Designing a nanobody against the Salinispora tail terminator

The target is the tail terminator from Salinispora: MNLTDVMRDIAARLATIDDSWSVYPYPPGTVSAPAAVVSYPDTYTYDATYGRGSDELTLTVALVAGRVHDDSTRDQLSTWLAGTGDTSVKAGLEADEGNYTAFDSIHVAGVEFDTTTIGSNTHMVALVEVRIAGQGGQ

The starting nanobody, numbered sequentially along its chain: QVKLEESGGGLVQAGGSLRLSCAASGRTDNTLAVGWFRQTPGKERELVAAIAWYPDGTHYADSVKGRFTISRDNAKSTVYLQMNSLKPEDTAVYYCAAKEEGSGYSYWGPGTQVTVSS

Computed backbone of the complex, before any changes:
Amino acid sequence: MNLTDVMRDIAARLATIDDSWSVYPYPPGTVSAPAAVVSYPDTYTYDATYGRGSDELTLTVALVAGRVHDDSTRDQLSTWLAGTGDTSVKAGLEADEGNYTAFDSIHVAGVEFDTTTIGSNTHMVALVEVRIAGQGGQ
Amino acid sequence: QVKLEESGGGLVQAGGSLRLSCAASGRTDNTLAVGWFRQTPGKERELVAAIAWYPDGTHYADSVKGRFTISRDNAKSTVYLQMNSLKPEDTAVYYCAAKEEGSGYSYWGPGTQVTVSS
């Protein structure tokens, strides 16, 4: 799988889920909330299947929400992290399986919660675990 | 920068159809998605439909699902909005816009008027 193309194709799909996001196909120097950020893979596995030539990777999509103390931050996260619906990251990314040119399969496996500092403010972050499989050597 | 120009607006009877086109030119290598927005008098612009630049992922507002279809022709760098079963409440100025890496919808066409008569 081509890493640049995988990360770009995920970002392009995310860009259609919520019109309020700034979307980054790689970690930027600075982030403007609300945002979706496609991070570098945590792992890349060559020949992950018996048949060989199918690789797998796992990466994080960071959803940067509002400030921890803002009333609307929970509503943002609830909207994005729903299992179904038009604003769901899981539903949106998985609905296009088979239509991605850079990879064959995508699975949104889970979410962890964290915080990050942007300027002087603390923001909530949802760390979405995404598992990708596709043809090796491409 | 990407530059956008809409065409295909006009007057149509209720129940009729129109096809809007959004021609993209200039630099498109940072474009993530193209969206169609509309604005009616007294209201803010609202997203009608969006399509990813790659892959063909789409999104529709509830008010247009089943009636409108967004599509893209990569060879022509053009995004289309097929509007079927038009209603008077679809009357608006329709804009196409590009969402670029690291920004929201920042590049807009001049708009095209759609008027649906009863």
């Amino acid at each position: 799988m081509n890493l640049t193309d995988v990360m770009r194709d995920i970002a392009a799909r995310l860009a259609t889920i919520d019109d309020s996001w700034s979307v980054y196909p790689y970690p930027p120097g600075t982030v403007s909330a609300p945002a979706a950020v496609v991070s570098y893979p945590d792992t890349y596995t060559y020949d992950a299947t018996y048949g060989r030539g199918s690789d797998e990777l796992t990466l994080t999509v960071a959803l940067v929400a509002g400030r921890v103390h803002d009333d609307s931050t929970r509503d943002q996260l609830s909207t994005w992290l729903a299992g179904t619906g038009d604003t769901s990251v899981k539903a949106g990314l998985e609905a296009d399986e088979g239509n991605y040119t850079a990879f064959d399969s995508i699975h949104v496996a889970g979410v962890e919660f964290d915080t990050t500092t942007i300027g002087s403010n603390t923001h909530m972050v949802a760390l979405v675990e995404v598992r990708i499989a596709g043809q090796g050597g491409q | 920068q990407v530059k956008l120009e809409e065409s295909g607006g006009g007057l149509v009877q209720a129940g009729g159809s129109l096809r809007l086109s959004c021609a993209a030119s200039g630099r498109t290598d940072n474009t993530l998605a193209v969206g169609w927005f509309r604005q009616t008098p007294g209201k803010e612009r609202e997203l009608v439909a969006a399509i990813a630049w790659y892959p063909d992922g789409t999104h529709y507002a509830d008010s247009v699902k089943g009636r409108f279809t967004i599509s893209r022709d990569n060879a022509k760098s053009t995004v289309y909005l097929q509007m079927n079963s038009l209603k008077p409440e679809d009357t608006a100025v329709y804009y196409c816009a590009a969402k670029e890496e690291g920004s929201g919808y920042s590049y807009w066409g001049p708009g095209t008027q759609v008027t649906v008569s009863s």

Every structure and effect on binding here is predicted by computer, not measured.

In the binder's CDR3, K99 hydrogen-bonds to the backbone of target A15, D18 and W21, and G102 pairs backbones with target V23. Is the K99Y, G102F mutant a better, worse or equivalent binder? Worse, by prediction. Y99 bonds to the backbone of target W21 and V23, and F102 lies against target Y24, P25, Y26 and P28. The added contacts do not explain the loss, and neither substitution can be blamed individually.

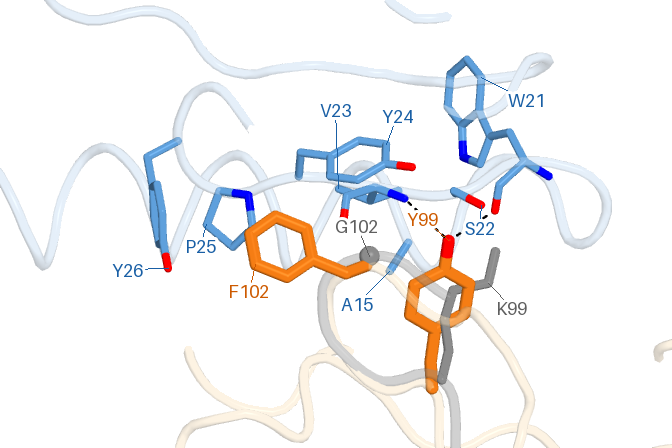
K99Y and G102F near target A15 and W21 to Y26, with old side chains gray, new ones orange and target residues blue. These views use one predicted model apiece and draw its polar contacts as dashes; the text follows the consensus of the predictions, so the two can differ.

Does G102T alone, at the glycine paired with target V23, bind more tightly than the starting design? No, predicted binding is weaker. Threonine keeps the pairing and adds contact with target Y24, but its branch next to the backbone may suit this loop poorly.

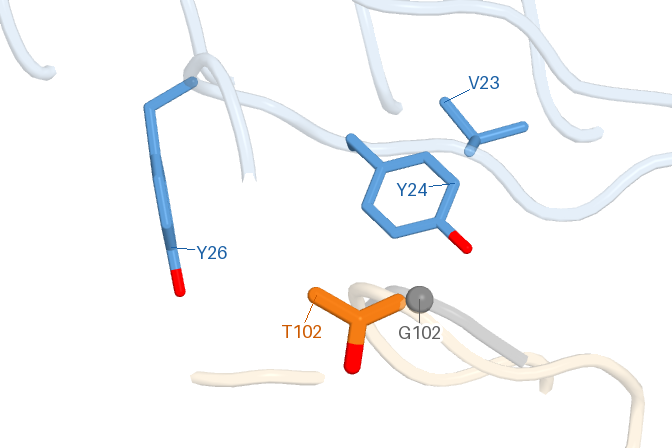
G102T with target V23, Y24 and Y26.

The backbone of binder G57, in CDR2, bonds to target D96. Does G57T, together with G102S beside target V23, weaken or strengthen the grip? It weakens the modelled grip greatly. T57 rests against target R13 and D96 without the old bond, while S102 keeps its pairing and touches target Y24. The lost bond may matter, but the two effects cannot be separated.

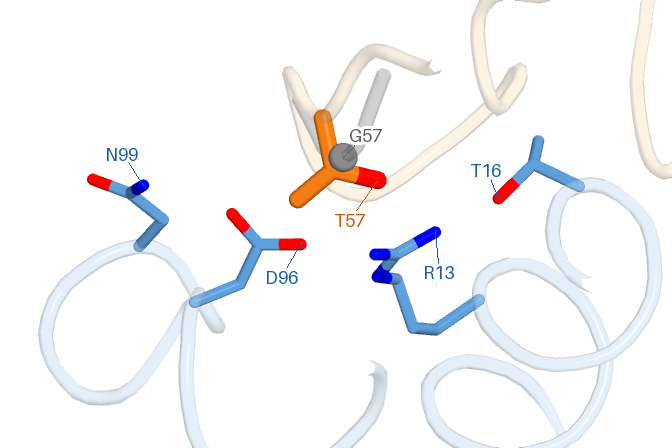
G57T with target R13, T16, D96 and N99.

Binder P55, in CDR2, sits against target D9 and Y100. Does P55G improve or spoil binding when joined by K99Y, at the lysine bonded to target A15, D18 and W21? The pair improves predicted binding and becomes the best design so far. G55 hardly meets the target, but its neighbors gain: Y54 reaches target D9, and the backbones of D56 and T58 bond to target N99 and R13. Glycine may let the loop settle closer. Y99 lies on target A15 and V23 and bonds to the backbone of W21 and V23. This mutant alone cannot divide the credit.

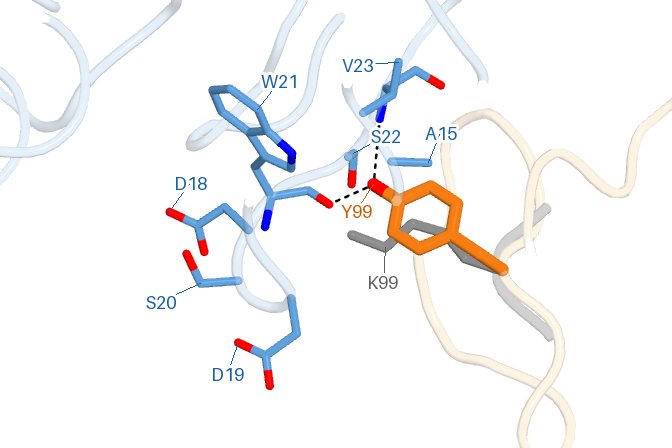
K99Y with target A15 and D18 to V23.

Binder T58 now bonds to target R13 through its backbone, and G104 in CDR3 grazes target W21 and S22. Is T58I with G104S better, worse or equivalent? Worse than the best design so far, as computed. I58 keeps its bond and S104 gains one to the backbone of target D19, but binder D56 loses its pairing with target N99, which may outweigh the gain.

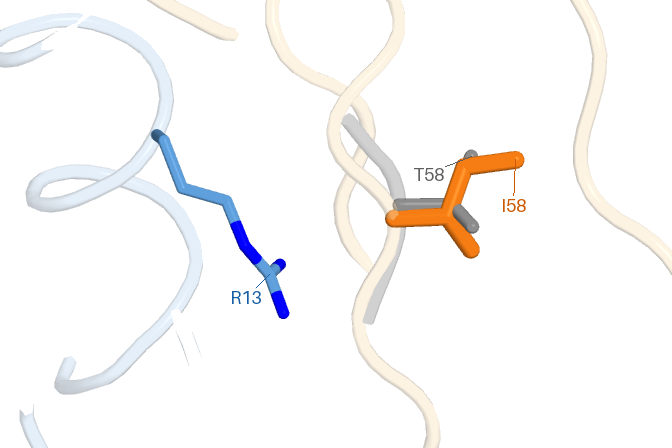
T58I with target R13.

Binder A33, in CDR1, only brushes target A12, A15 and T16. Does A33P bind more tightly? No, predicted binding is essentially unchanged, and alanine stays. Proline meets target A12 and A15, but binder L32, A50 and A52 each lose contact with that helix, so gains and losses probably cancel.

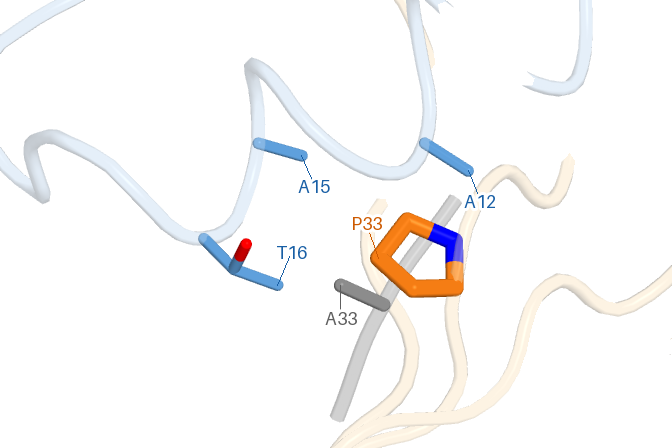
A33P with target A12, A15 and T16.

Does G57L, replacing the glycine bonded to target D96, weaken or strengthen the grip? It strengthens the modelled grip and is carried forward. The D96 bond goes, but leucine nestles against target R13, N99 and Y100, and binder D56 gains another bond to N99. Leucine probably fills a space that glycine leaves empty, and it reaches residues that the shorter threonine did not.

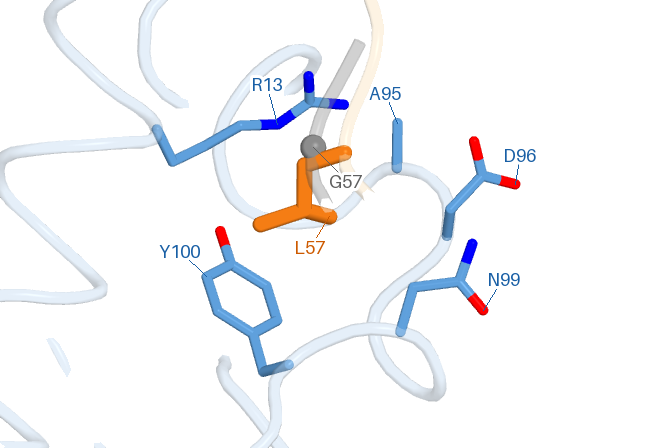
G57L with target R13, A95, D96, N99 and Y100.

Binder S103, in CDR3, scarcely reaches target S22. Does S103T tend to improve or spoil binding? It seems to do neither in the prediction, so serine stays. Threonine is just as marginal, and its extra methyl apparently finds nothing to hold.

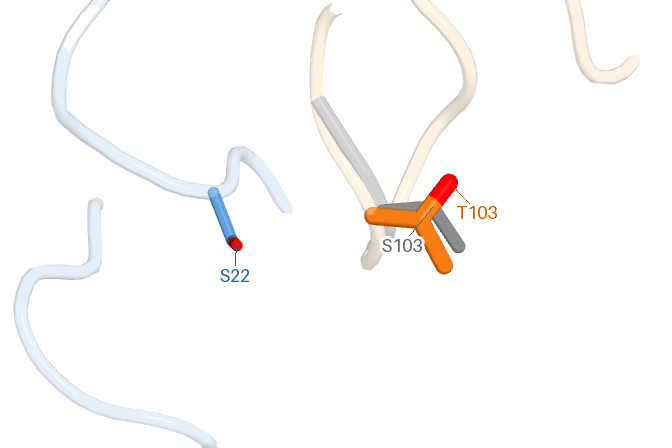
S103T with target S22.

In the binder's CDR2, H59 lies against target T16 and D86, next to T58 with its bond to target R13. Is T58Q with H59F better, worse or equivalent? Far worse, by prediction. Q58 loses the bond, F59 keeps only T16, and binder L32 and Y54 both leave target A12. A nonpolar ring may be a poor neighbor for the acidic D86, though either substitution could be responsible.

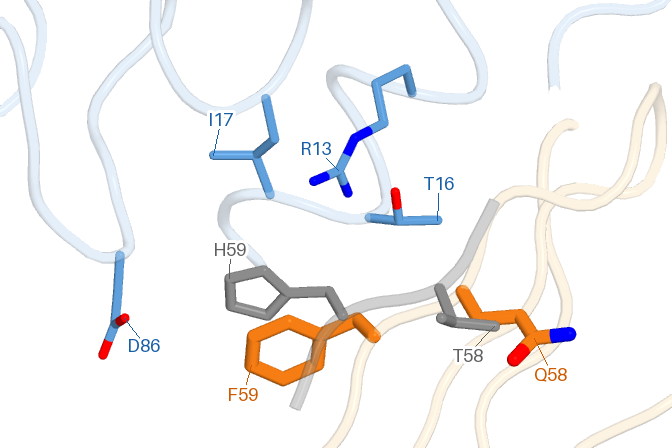
H59F and T58Q with target R13, T16, I17 and D86.

Binder E101, in CDR3, touches target P25 and hydrogen-bonds to Y26. Does E101V bind more tightly? No, computed binding is about the same, and glutamate stays. Valine gives up the bond and rests on target Y24 and P25, perhaps an even trade.

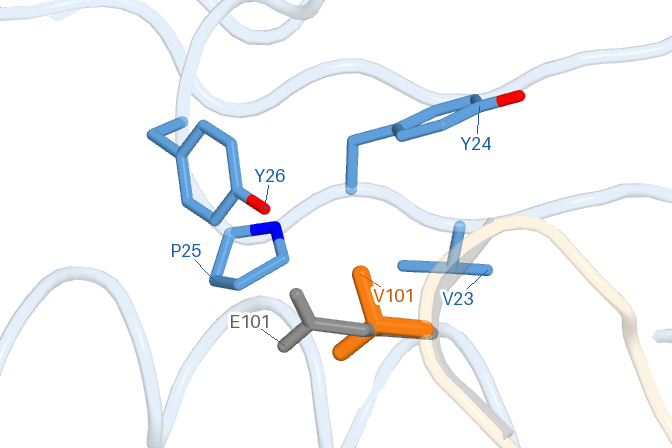
E101V with target V23 to Y26.

Does G102A, at the backbone pairing with target V23, weaken or strengthen the grip? Neither: the predicted grip is much the same, and glycine stays. Alanine keeps the pairing, adds a backbone bond to target S22 and touches Y24, yet these extras appear to count for little.

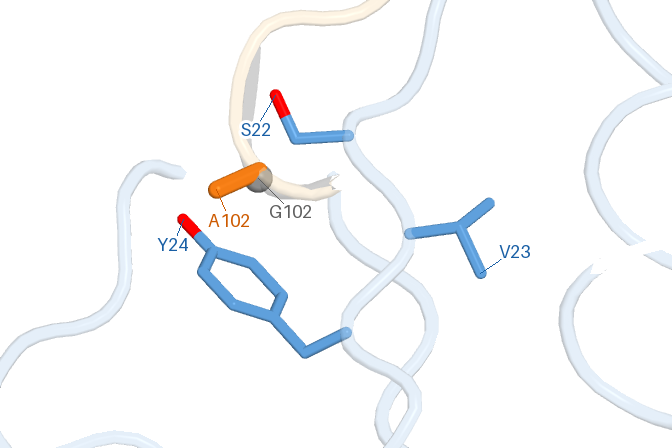
G102A with target S22, V23 and Y24.

Does H59K, at the histidine lying against target T16 and D86, improve or spoil binding? It improves predicted binding and joins the best design so far. Lysine keeps both contacts and hydrogen-bonds to the backbone of target I17 and D86. Its long chain probably brings the amine within reach of their carbonyls, and a positive charge should suit the acidic surroundings.

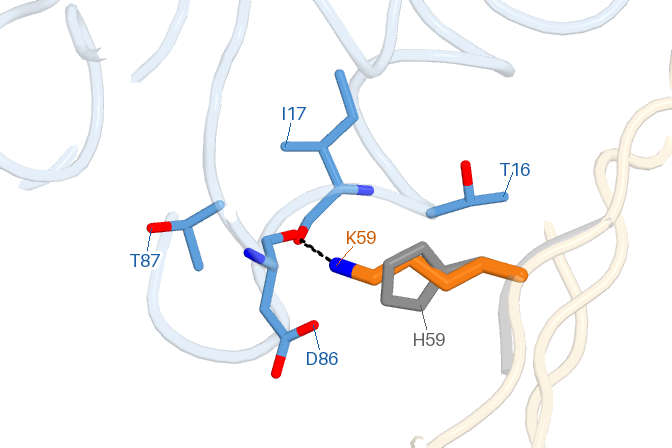
H59K with target T16, I17, D86 and T87.

Binder Y99 rests on target A15, W21 and V23 and bonds to the backbone of the last two. Is the reversion Y99K better, worse or equivalent? Far worse, as modelled. Lysine bonds to the backbone of target A15, D18, D19 and W21, but the V23 contact goes, as does the pairing of binder D56 with target N99. This isolates tyrosine's value in this background, and suggests that its ring matters more than extra polar bonds.

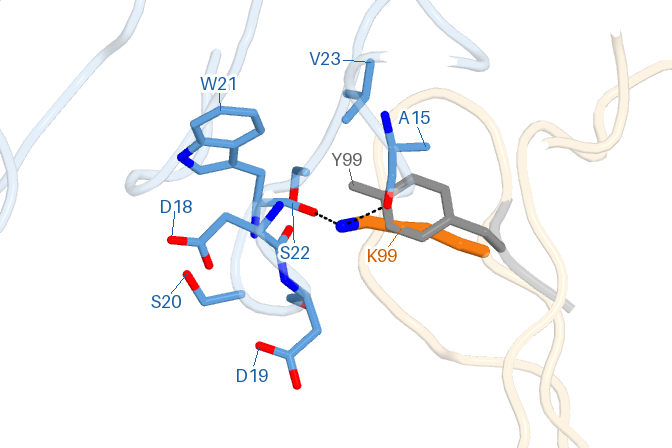
Y99K with target A15 and D18 to V23.

Does E101Y, replacing the glutamate that meets target P25 and Y26, bind more tightly? No, predicted binding is weaker. Tyrosine keeps both the P25 contact and the Y26 bond, and also leans on Y26, so the contacts leave the decline unexplained.

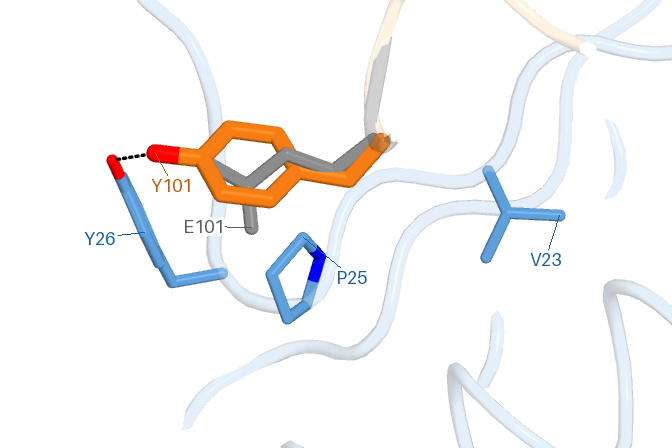
E101Y with target V23, P25 and Y26.

Does G102R, at the glycine paired with target V23, weaken or strengthen the grip? Neither, by prediction, and glycine stays. Arginine makes the same contacts with target S22, V23 and Y24 as alanine, while binder E101 loses its bond to target Y26. Size alone therefore seems not to be the limit here.

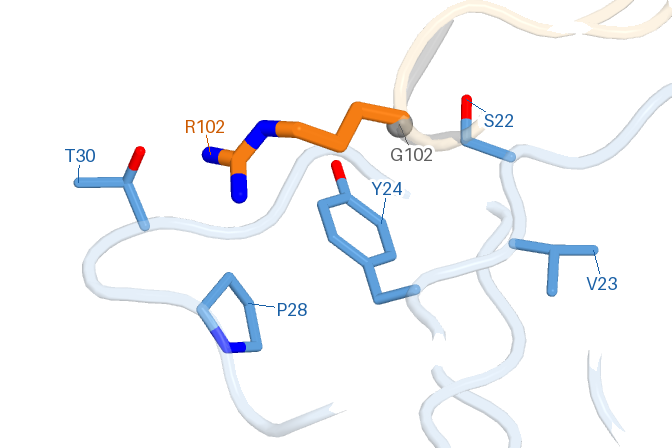
G102R with target S22, V23, Y24, P28 and T30.

The best design overall carries P55G, G57L, H59K and K99Y, and is predicted to bind far better than the start, with a confidently modelled interface: QVKLEESGGGLVQAGGSLRLSCAASGRTDNTLAVGWFRQTPGKERELVAAIAWYGDLTKYADSVKGRFTISRDNAKSTVYLQMNSLKPEDTAVYYCAAYEEGSGYSYWGPGTQVTVSS

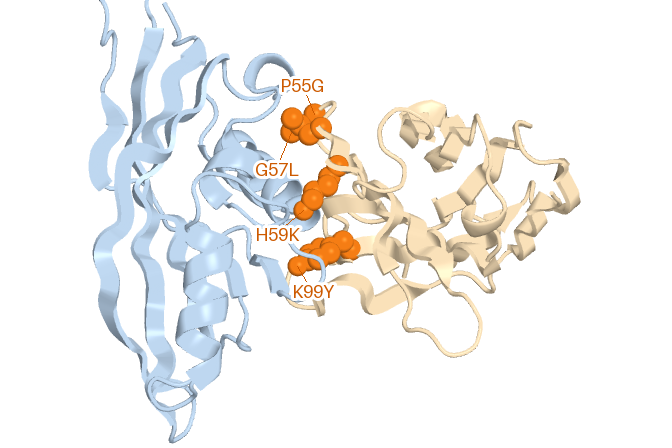
The final complex, with the target pale blue, the binder pale orange and side chains that differ from the start as orange spheres.

What does this target want from a binder? The predictions favor covering the helix around target A12, A15 and T16, as binder L32, A50, A52 and Y54 do, and holding the surfaces on either side. In CDR2, they favor leucine at 57 against target R13, N99 and Y100, and lysine at 59 toward target I17 and D86. Backbone bonds from D56 and T58 accompany glycine at 55, a substitution never tested alone. In CDR3, they favor tyrosine at 99 over target A15, W21 and V23, and a backbone at 102 that pairs with V23, where glycine, alanine and arginine fare alike.

The predictions disfavor lysine at binder position 99, tyrosine at 101 and threonine at 102. The combinations K99Y with G102F, G57T with G102S, T58I with G104S, and T58Q with H59F also fare poorly. Extra contacts along target Y24 to Y26 bring no predicted gain.